Researcher: The target is a bacterial TNase-like domain-containing protein. Its site is a patch of strands and loops edged by helices, and the binder is a 90-residue minibinder.

Target: MMLRKRVISIVFILGWAAQVSAGDVFSATVKKVIDGDSLLVSTDRGDIEVRLYGVDSPEYDQPFSRQAKIFTQKAVLGKKVMIEPVAEDAYGRTVAVVAKGADTINRELVQAGLAWVYPRYCKKAVCTSWKKDERTARDEKMGLWQETQPNPPWQWKKSKRNR

Starting binder: MDLERLARNQGVTDPADLARLRAMLEEKGLTPLYLHKLNPDILVVVVEDPSGEISAELQPLGGKEVEYSAEIRARAERIAAAYRELRAGR

Predicted starting complex, target first:
Amino acid sequence: MMLRKRVISIVFILGWAAQVSAGDVFSATVKKVIDGDSLLVSTDRGDIEVRLYGVDSPEYDQPFSRQAKIFTQKAVLGKKVMIEPVAEDAYGRTVAVVAKGADTINRELVQAGLAWVYPRYCKKAVCTSWKKDERTARDEKMGLWQETQPNPPWQWKKSKRNR
Amino acid sequence: MDLERLARNQGVTDPADLARLRAMLEEKGLTPLYLHKLNPDILVVVVEDPSGEISAELQPLGGKEVEYSAEIRARAERIAAAYRELRAGR
Repeated sequence: MMLRKRVISIVFILGWAAQVSAGDVFSATVKKVIDGDSLLVSTDRGDIEVRLYGVDSPEYDQPFSRQAKIFTQKAVLGKKVMIEPVAEDAYGRTVAVVAKGADTINRELVQAGLAWVYPRYCKKAVCTSWKKDERTARDEKMGLWQETQPNPPWQWKKSKRNR
Repeated sequence: MDLERLARNQGVTDPADLARLRAMLEEKGLTPLYLHKLNPDILVVVVEDPSGEISAELQPLGGKEVEYSAEIRARAERIAAAYRELRAGR
């Protein structure tokens, strides 16, 4: 038939409506905890780096950075977890919710006062619950909420750049 | 496993959704192991039956009637398979 090949290319369509996801849920073994919100996990197709969705733990020059890393290590290092991908970031990391049993390490870090919910990026319905958990951790002075004026990592980076 | 915690981890907090989910699980004699919301309208529930078999159930959210495509059913089965791998220690 006619071929409008030329036009076609990539513009194709989307008529086919299958749901394009950020990736299906999979299981993986946590091989390394890079910092409080970053993991290296082992899969049957190789190792991938996972960044925890929707939360931000202290930068490694901030107070409580080491405690956040140790918390995540105790929670998941060497264990099998379910990885629920949400996106891939500009560095090629899988941005995900990481589930272990009935809990997620994303939420557990917030409950322990070792991460903030990052409102710019936390848009899923679960984020409403995590913001409540953050408020509870603050009221109970958990972790970083013992600081007089806790500074979230995205503001910490800005304050260092401005001096 | 605590159904309310599993549901909360997926942002499923509507009491009506929870009540329907609990009713379905009780009616079928199923134990919930893991929940994953595929989209705003569809929840995958990985369950164990009394014989120990692990499978996926699909549950609509928001009181909607939902028709499940072959792709949605395939995604649910892949999630159940991932959970079986976790239980097997692989």

What kind of evidence do we have?

Modeller: The structures and binding outcomes are all computed predictions, with nothing measured. Each substitution is compared with the baseline, the best design so far.

Researcher: What does Leu6→Val do in the binder's first helix?

Modeller: It ranks about the same, so Leu6 stays. Either side chain rests against target Ala102, while nearby binder contacts rearrange.

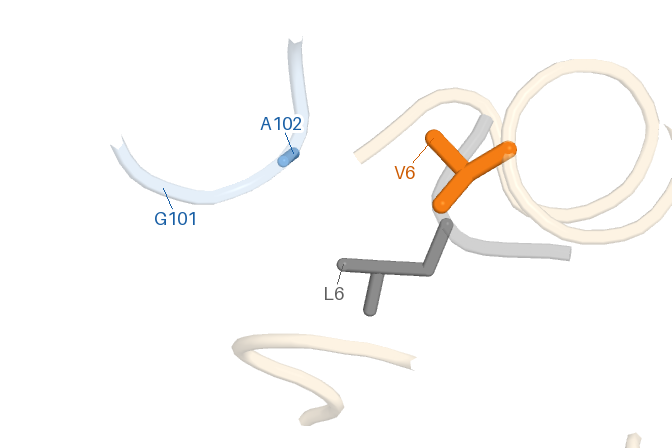
Leu6→Val near target Gly101 and Ala102, with the old side chain gray, the new one orange and target residues blue. In every panel, a dashed line is a polar contact in that particular model; only those that persist from model to model count as bonds in the text.

Researcher: And Arg78→Asn, in the third helix?

Modeller: Predicted affinity is essentially unchanged, and the baseline stands. Asparagine gives up the salt bridge to target Asp24 and finds no lasting partner, suggesting that the bridge adds little.

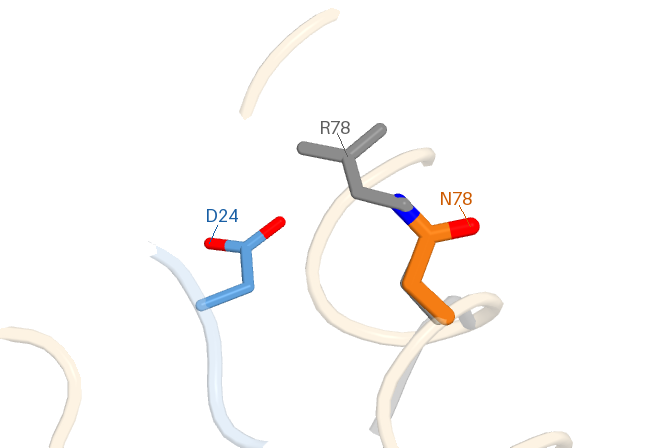
Arg78→Asn with target Asp24.

Researcher: How about Leu86→Lys, farther along that helix?

Modeller: That variant is expected to be a weaker binder and is dropped. Both side chains lie against target Lys80, Val81 and Met82, but a positive charge probably suits this largely nonpolar patch poorly, especially beside another lysine.

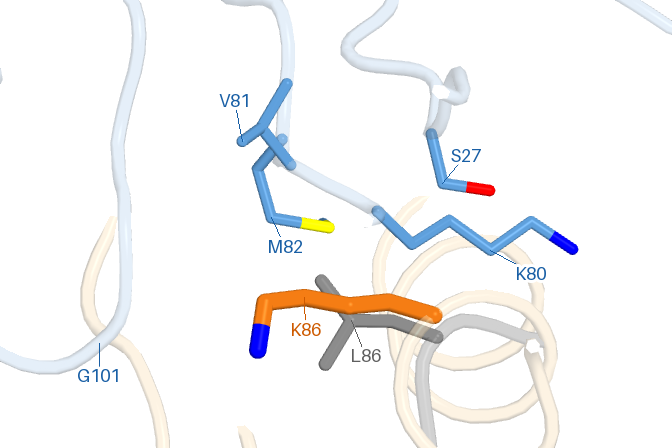
Leu86→Lys with target Lys80, Val81 and Met82.

Researcher: What happens with Arg8→Gly in the first helix?

Modeller: It ranks higher and becomes the baseline. The arginine sits near target Arg107, another positive charge, whereas glycine only grazes target Val126 and Ser129. Relief of repulsion is the likely benefit.

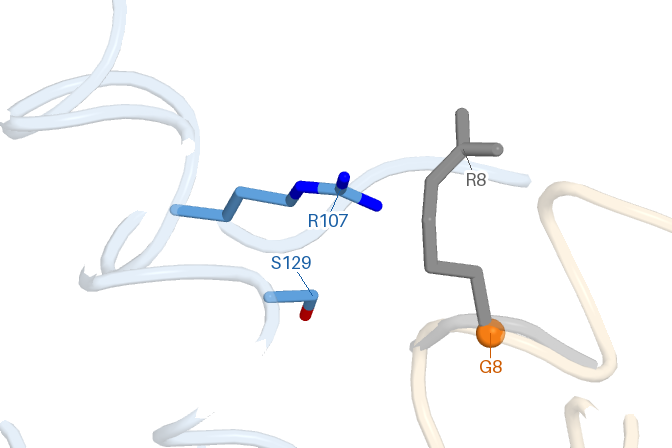
Arg8→Gly with target Arg107 and Ser129.

Researcher: And Arg5→Phe, a turn away?

Modeller: The modelled interaction gets weaker, so Arg5 stays. Phenylalanine touches target Ala102 and Asp103 but cannot replace the salt bridge to Asp103, which may leave that carboxylate short of a polar partner.

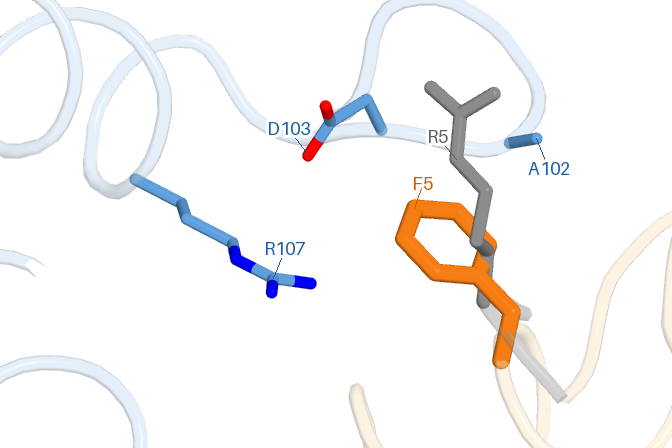
Arg5→Phe with target Ala102 and Asp103.

Researcher: Back in the third helix, what about Leu86→Tyr?

Modeller: This is expected to enhance affinity greatly, and it is carried forward. Tyrosine keeps leucine's contacts with target Lys80, Val81 and Met82 and adds a hydrogen bond to the backbone of target Gly101 as the binder shifts. The ring plausibly covers the patch while holding its hydroxyl within reach of the loop.

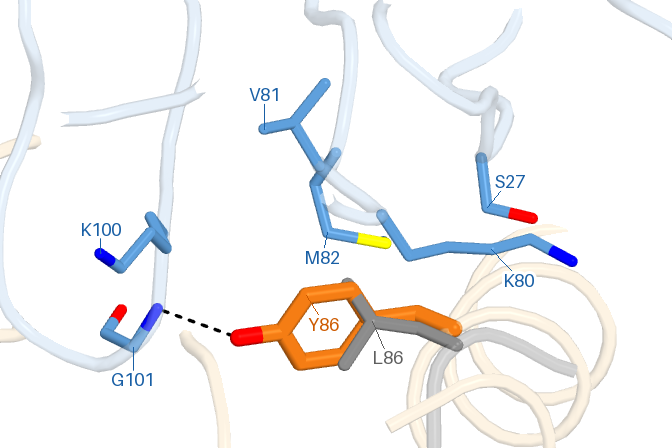
Leu86→Tyr with target Lys80, Val81, Met82 and Gly101.

Researcher: How does Ala82→Tyr fare, one turn earlier?

Modeller: It is computed to be unfavorable, and Ala82 remains. Alanine touches target Phe26, and tyrosine also reaches target Ser27 and Met82. However, the binder moves and its Tyr83 loses contact with target Met82, so the ring may be too bulky here.

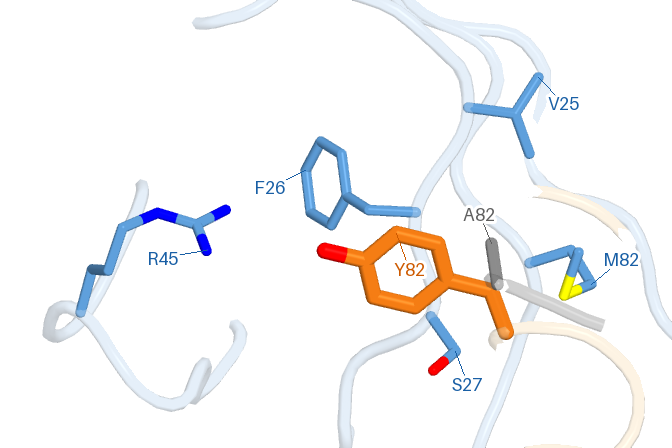
Ala82→Tyr with target Phe26, Ser27 and Met82.

Researcher: What about Glu85→Ser in the same helix?

Modeller: The ranking hardly moves, so Glu85 stays. Serine preserves the hydrogen bond to target Ser27 and adds bonding to target Lys80. Those gains may merely replace bonds to water.

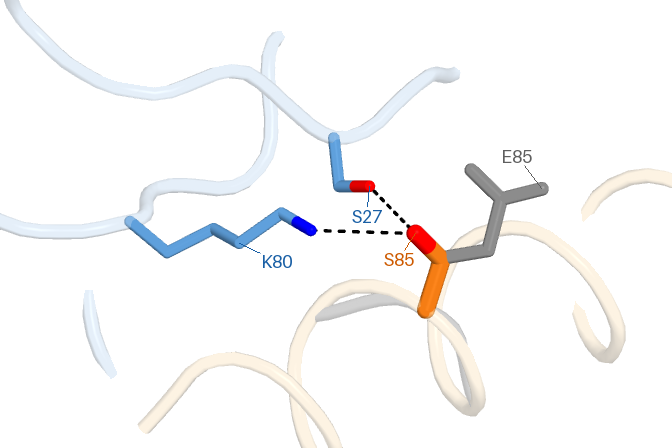
Glu85→Ser with target Ser27 and Lys80.

Researcher: And Arg78→Leu?

Modeller: It is computed to be neutral and is not kept. The binder shifts, and leucine makes no persistent contact in place of the salt bridge to target Asp24, echoing the asparagine trial.

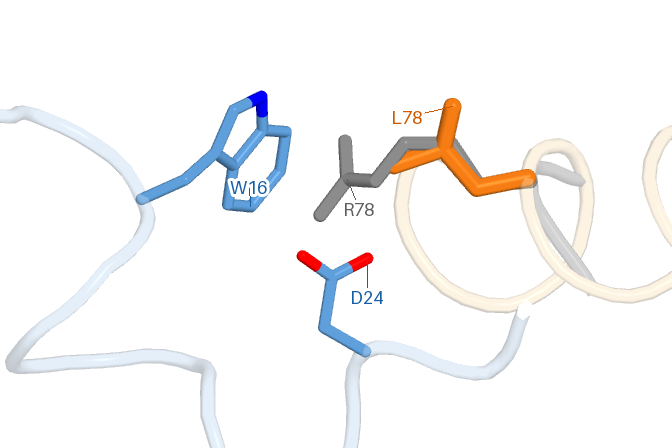
Arg78→Leu with target Trp16 and Asp24.

Researcher: What does Lys37→Phe do in the binder's first strand?

Modeller: It is expected to reduce affinity sharply, so Lys37 is retained. Lysine only brushes target Ala125, and phenylalanine has no stable partner. The binder repositions, but the local contacts do not explain so large a loss.

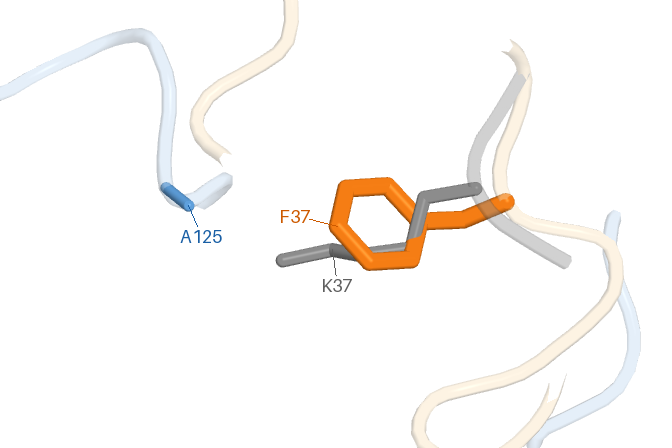
Lys37→Phe with target Ala125.

Researcher: How about Arg5→Gln in the first helix?

Modeller: It ranks level with the baseline, which stands. Glutamine replaces the salt bridge with hydrogen bonds to target Asp103 and the backbone of target Ala102. Alongside the phenylalanine trial, this suggests that polar bonding matters here and a charge is optional.

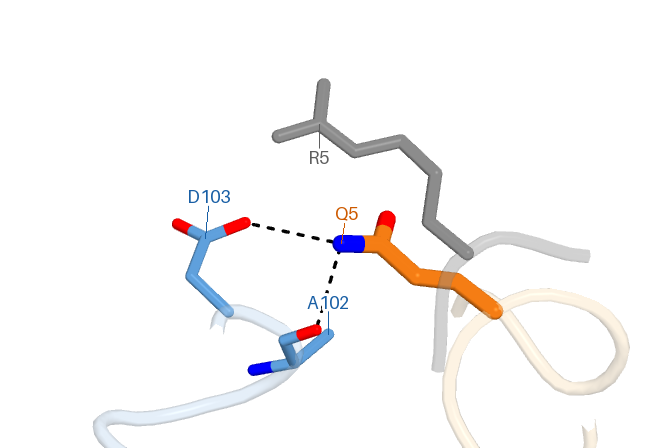
Arg5→Gln with target Ala102 and Asp103.

Researcher: And Tyr86→Met in the third helix?

Modeller: The modelled interaction gets much weaker, so Tyr86 stays. Methionine still meets target Lys80, Val81 and Met82, but the bond to target Gly101 disappears and the binder shifts. As with leucine and lysine, touching the patch seems insufficient to match tyrosine, though these variants do not separate the ring's contribution from the hydroxyl's.

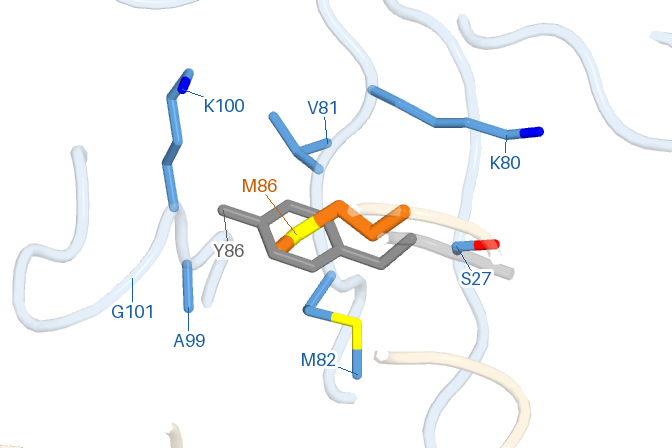
Tyr86→Met with target Lys80, Val81, Met82 and Gly101.

Researcher: What happens with Ile79→Thr, earlier in that helix?

Modeller: It is computed to be favorable and joins the baseline. Both residues contact target Val25, which now gains binder Ala82 as a neighbor and loses binder Tyr34. The smaller side chain may let the helix settle differently, but the contacts give no firm explanation.

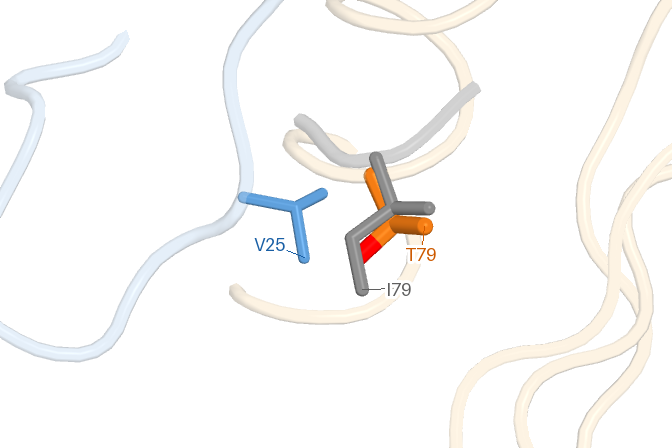
Ile79→Thr with target Val25.

Researcher: And Arg78→Ile next door?

Modeller: Predicted binding is about the same, so Arg78 remains. Isoleucine leans on target Ala18 and Asp24 without a salt bridge, which again appears dispensable.

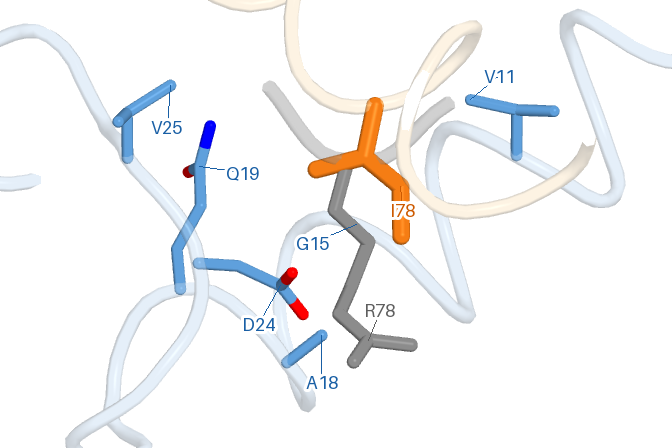
Arg78→Ile with target Ala18 and Asp24.

Researcher: What about His36→Phe in the first strand?

Modeller: The modelled interaction holds steady, and His36 stays. Either ring sits against target Val25 and Glu84, so shape may count for more than polarity there.

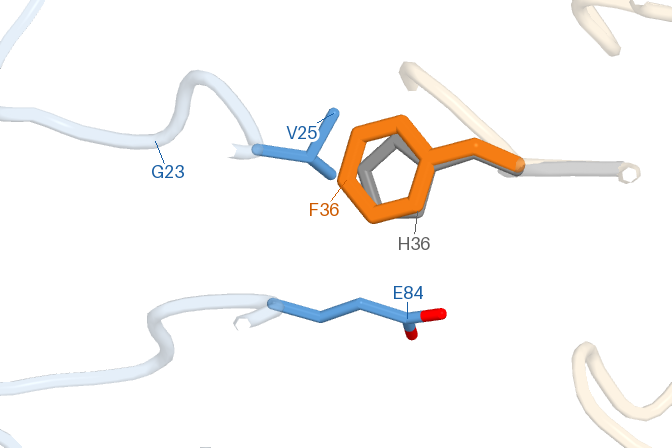
His36→Phe with target Val25 and Glu84.

Researcher: Which design ranks highest overall?

Modeller: The one carrying Arg8→Gly/Ile79→Thr/Leu86→Tyr. It is expected to be a much stronger binder than the start, and its interface is predicted with confidence.

Its sequence: MDLERLAGNQGVTDPADLARLRAMLEEKGLTPLYLHKLNPDILVVVVEDPSGEISAELQPLGGKEVEYSAEIRARAERTAAAYREYRAGR

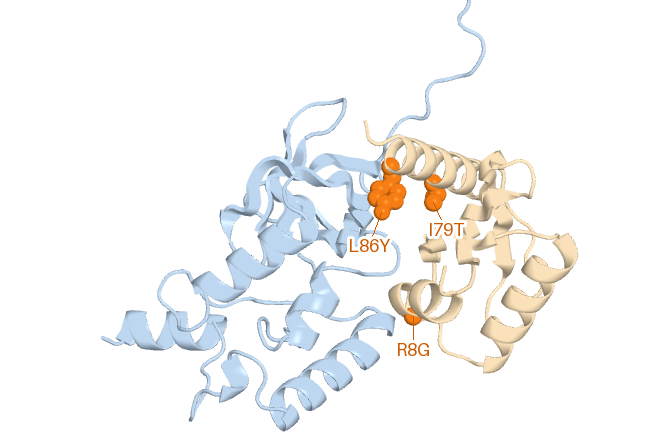
The whole final complex, with the target pale blue, the binder pale orange and the side chains that differ from the start as orange spheres.

Researcher: So what does this target want from a binder?

Modeller: Above all, the predictions favor tyrosine at binder position 86, covering target Lys80, Val81 and Met82 while bonding to the Gly101 backbone. Nearby they favor compact side chains, threonine at 79 and alanine at 82, over target Val25 and Phe26. In the first helix, they favor a hydrogen-bond donor at 5 for target Asp103, and glycine over arginine at 8, near target Arg107.

Binder Asn9 also bonds to the backbone of target Ala102, and binder Gln10 and Tyr34 to target Glu84, though no trial tests those positions. Binder positions 6, 36, 78 and 85 tolerate the alternatives tried. The predictions argue against phenylalanine at 5 or 37, tyrosine at 82, and lysine or methionine at 86.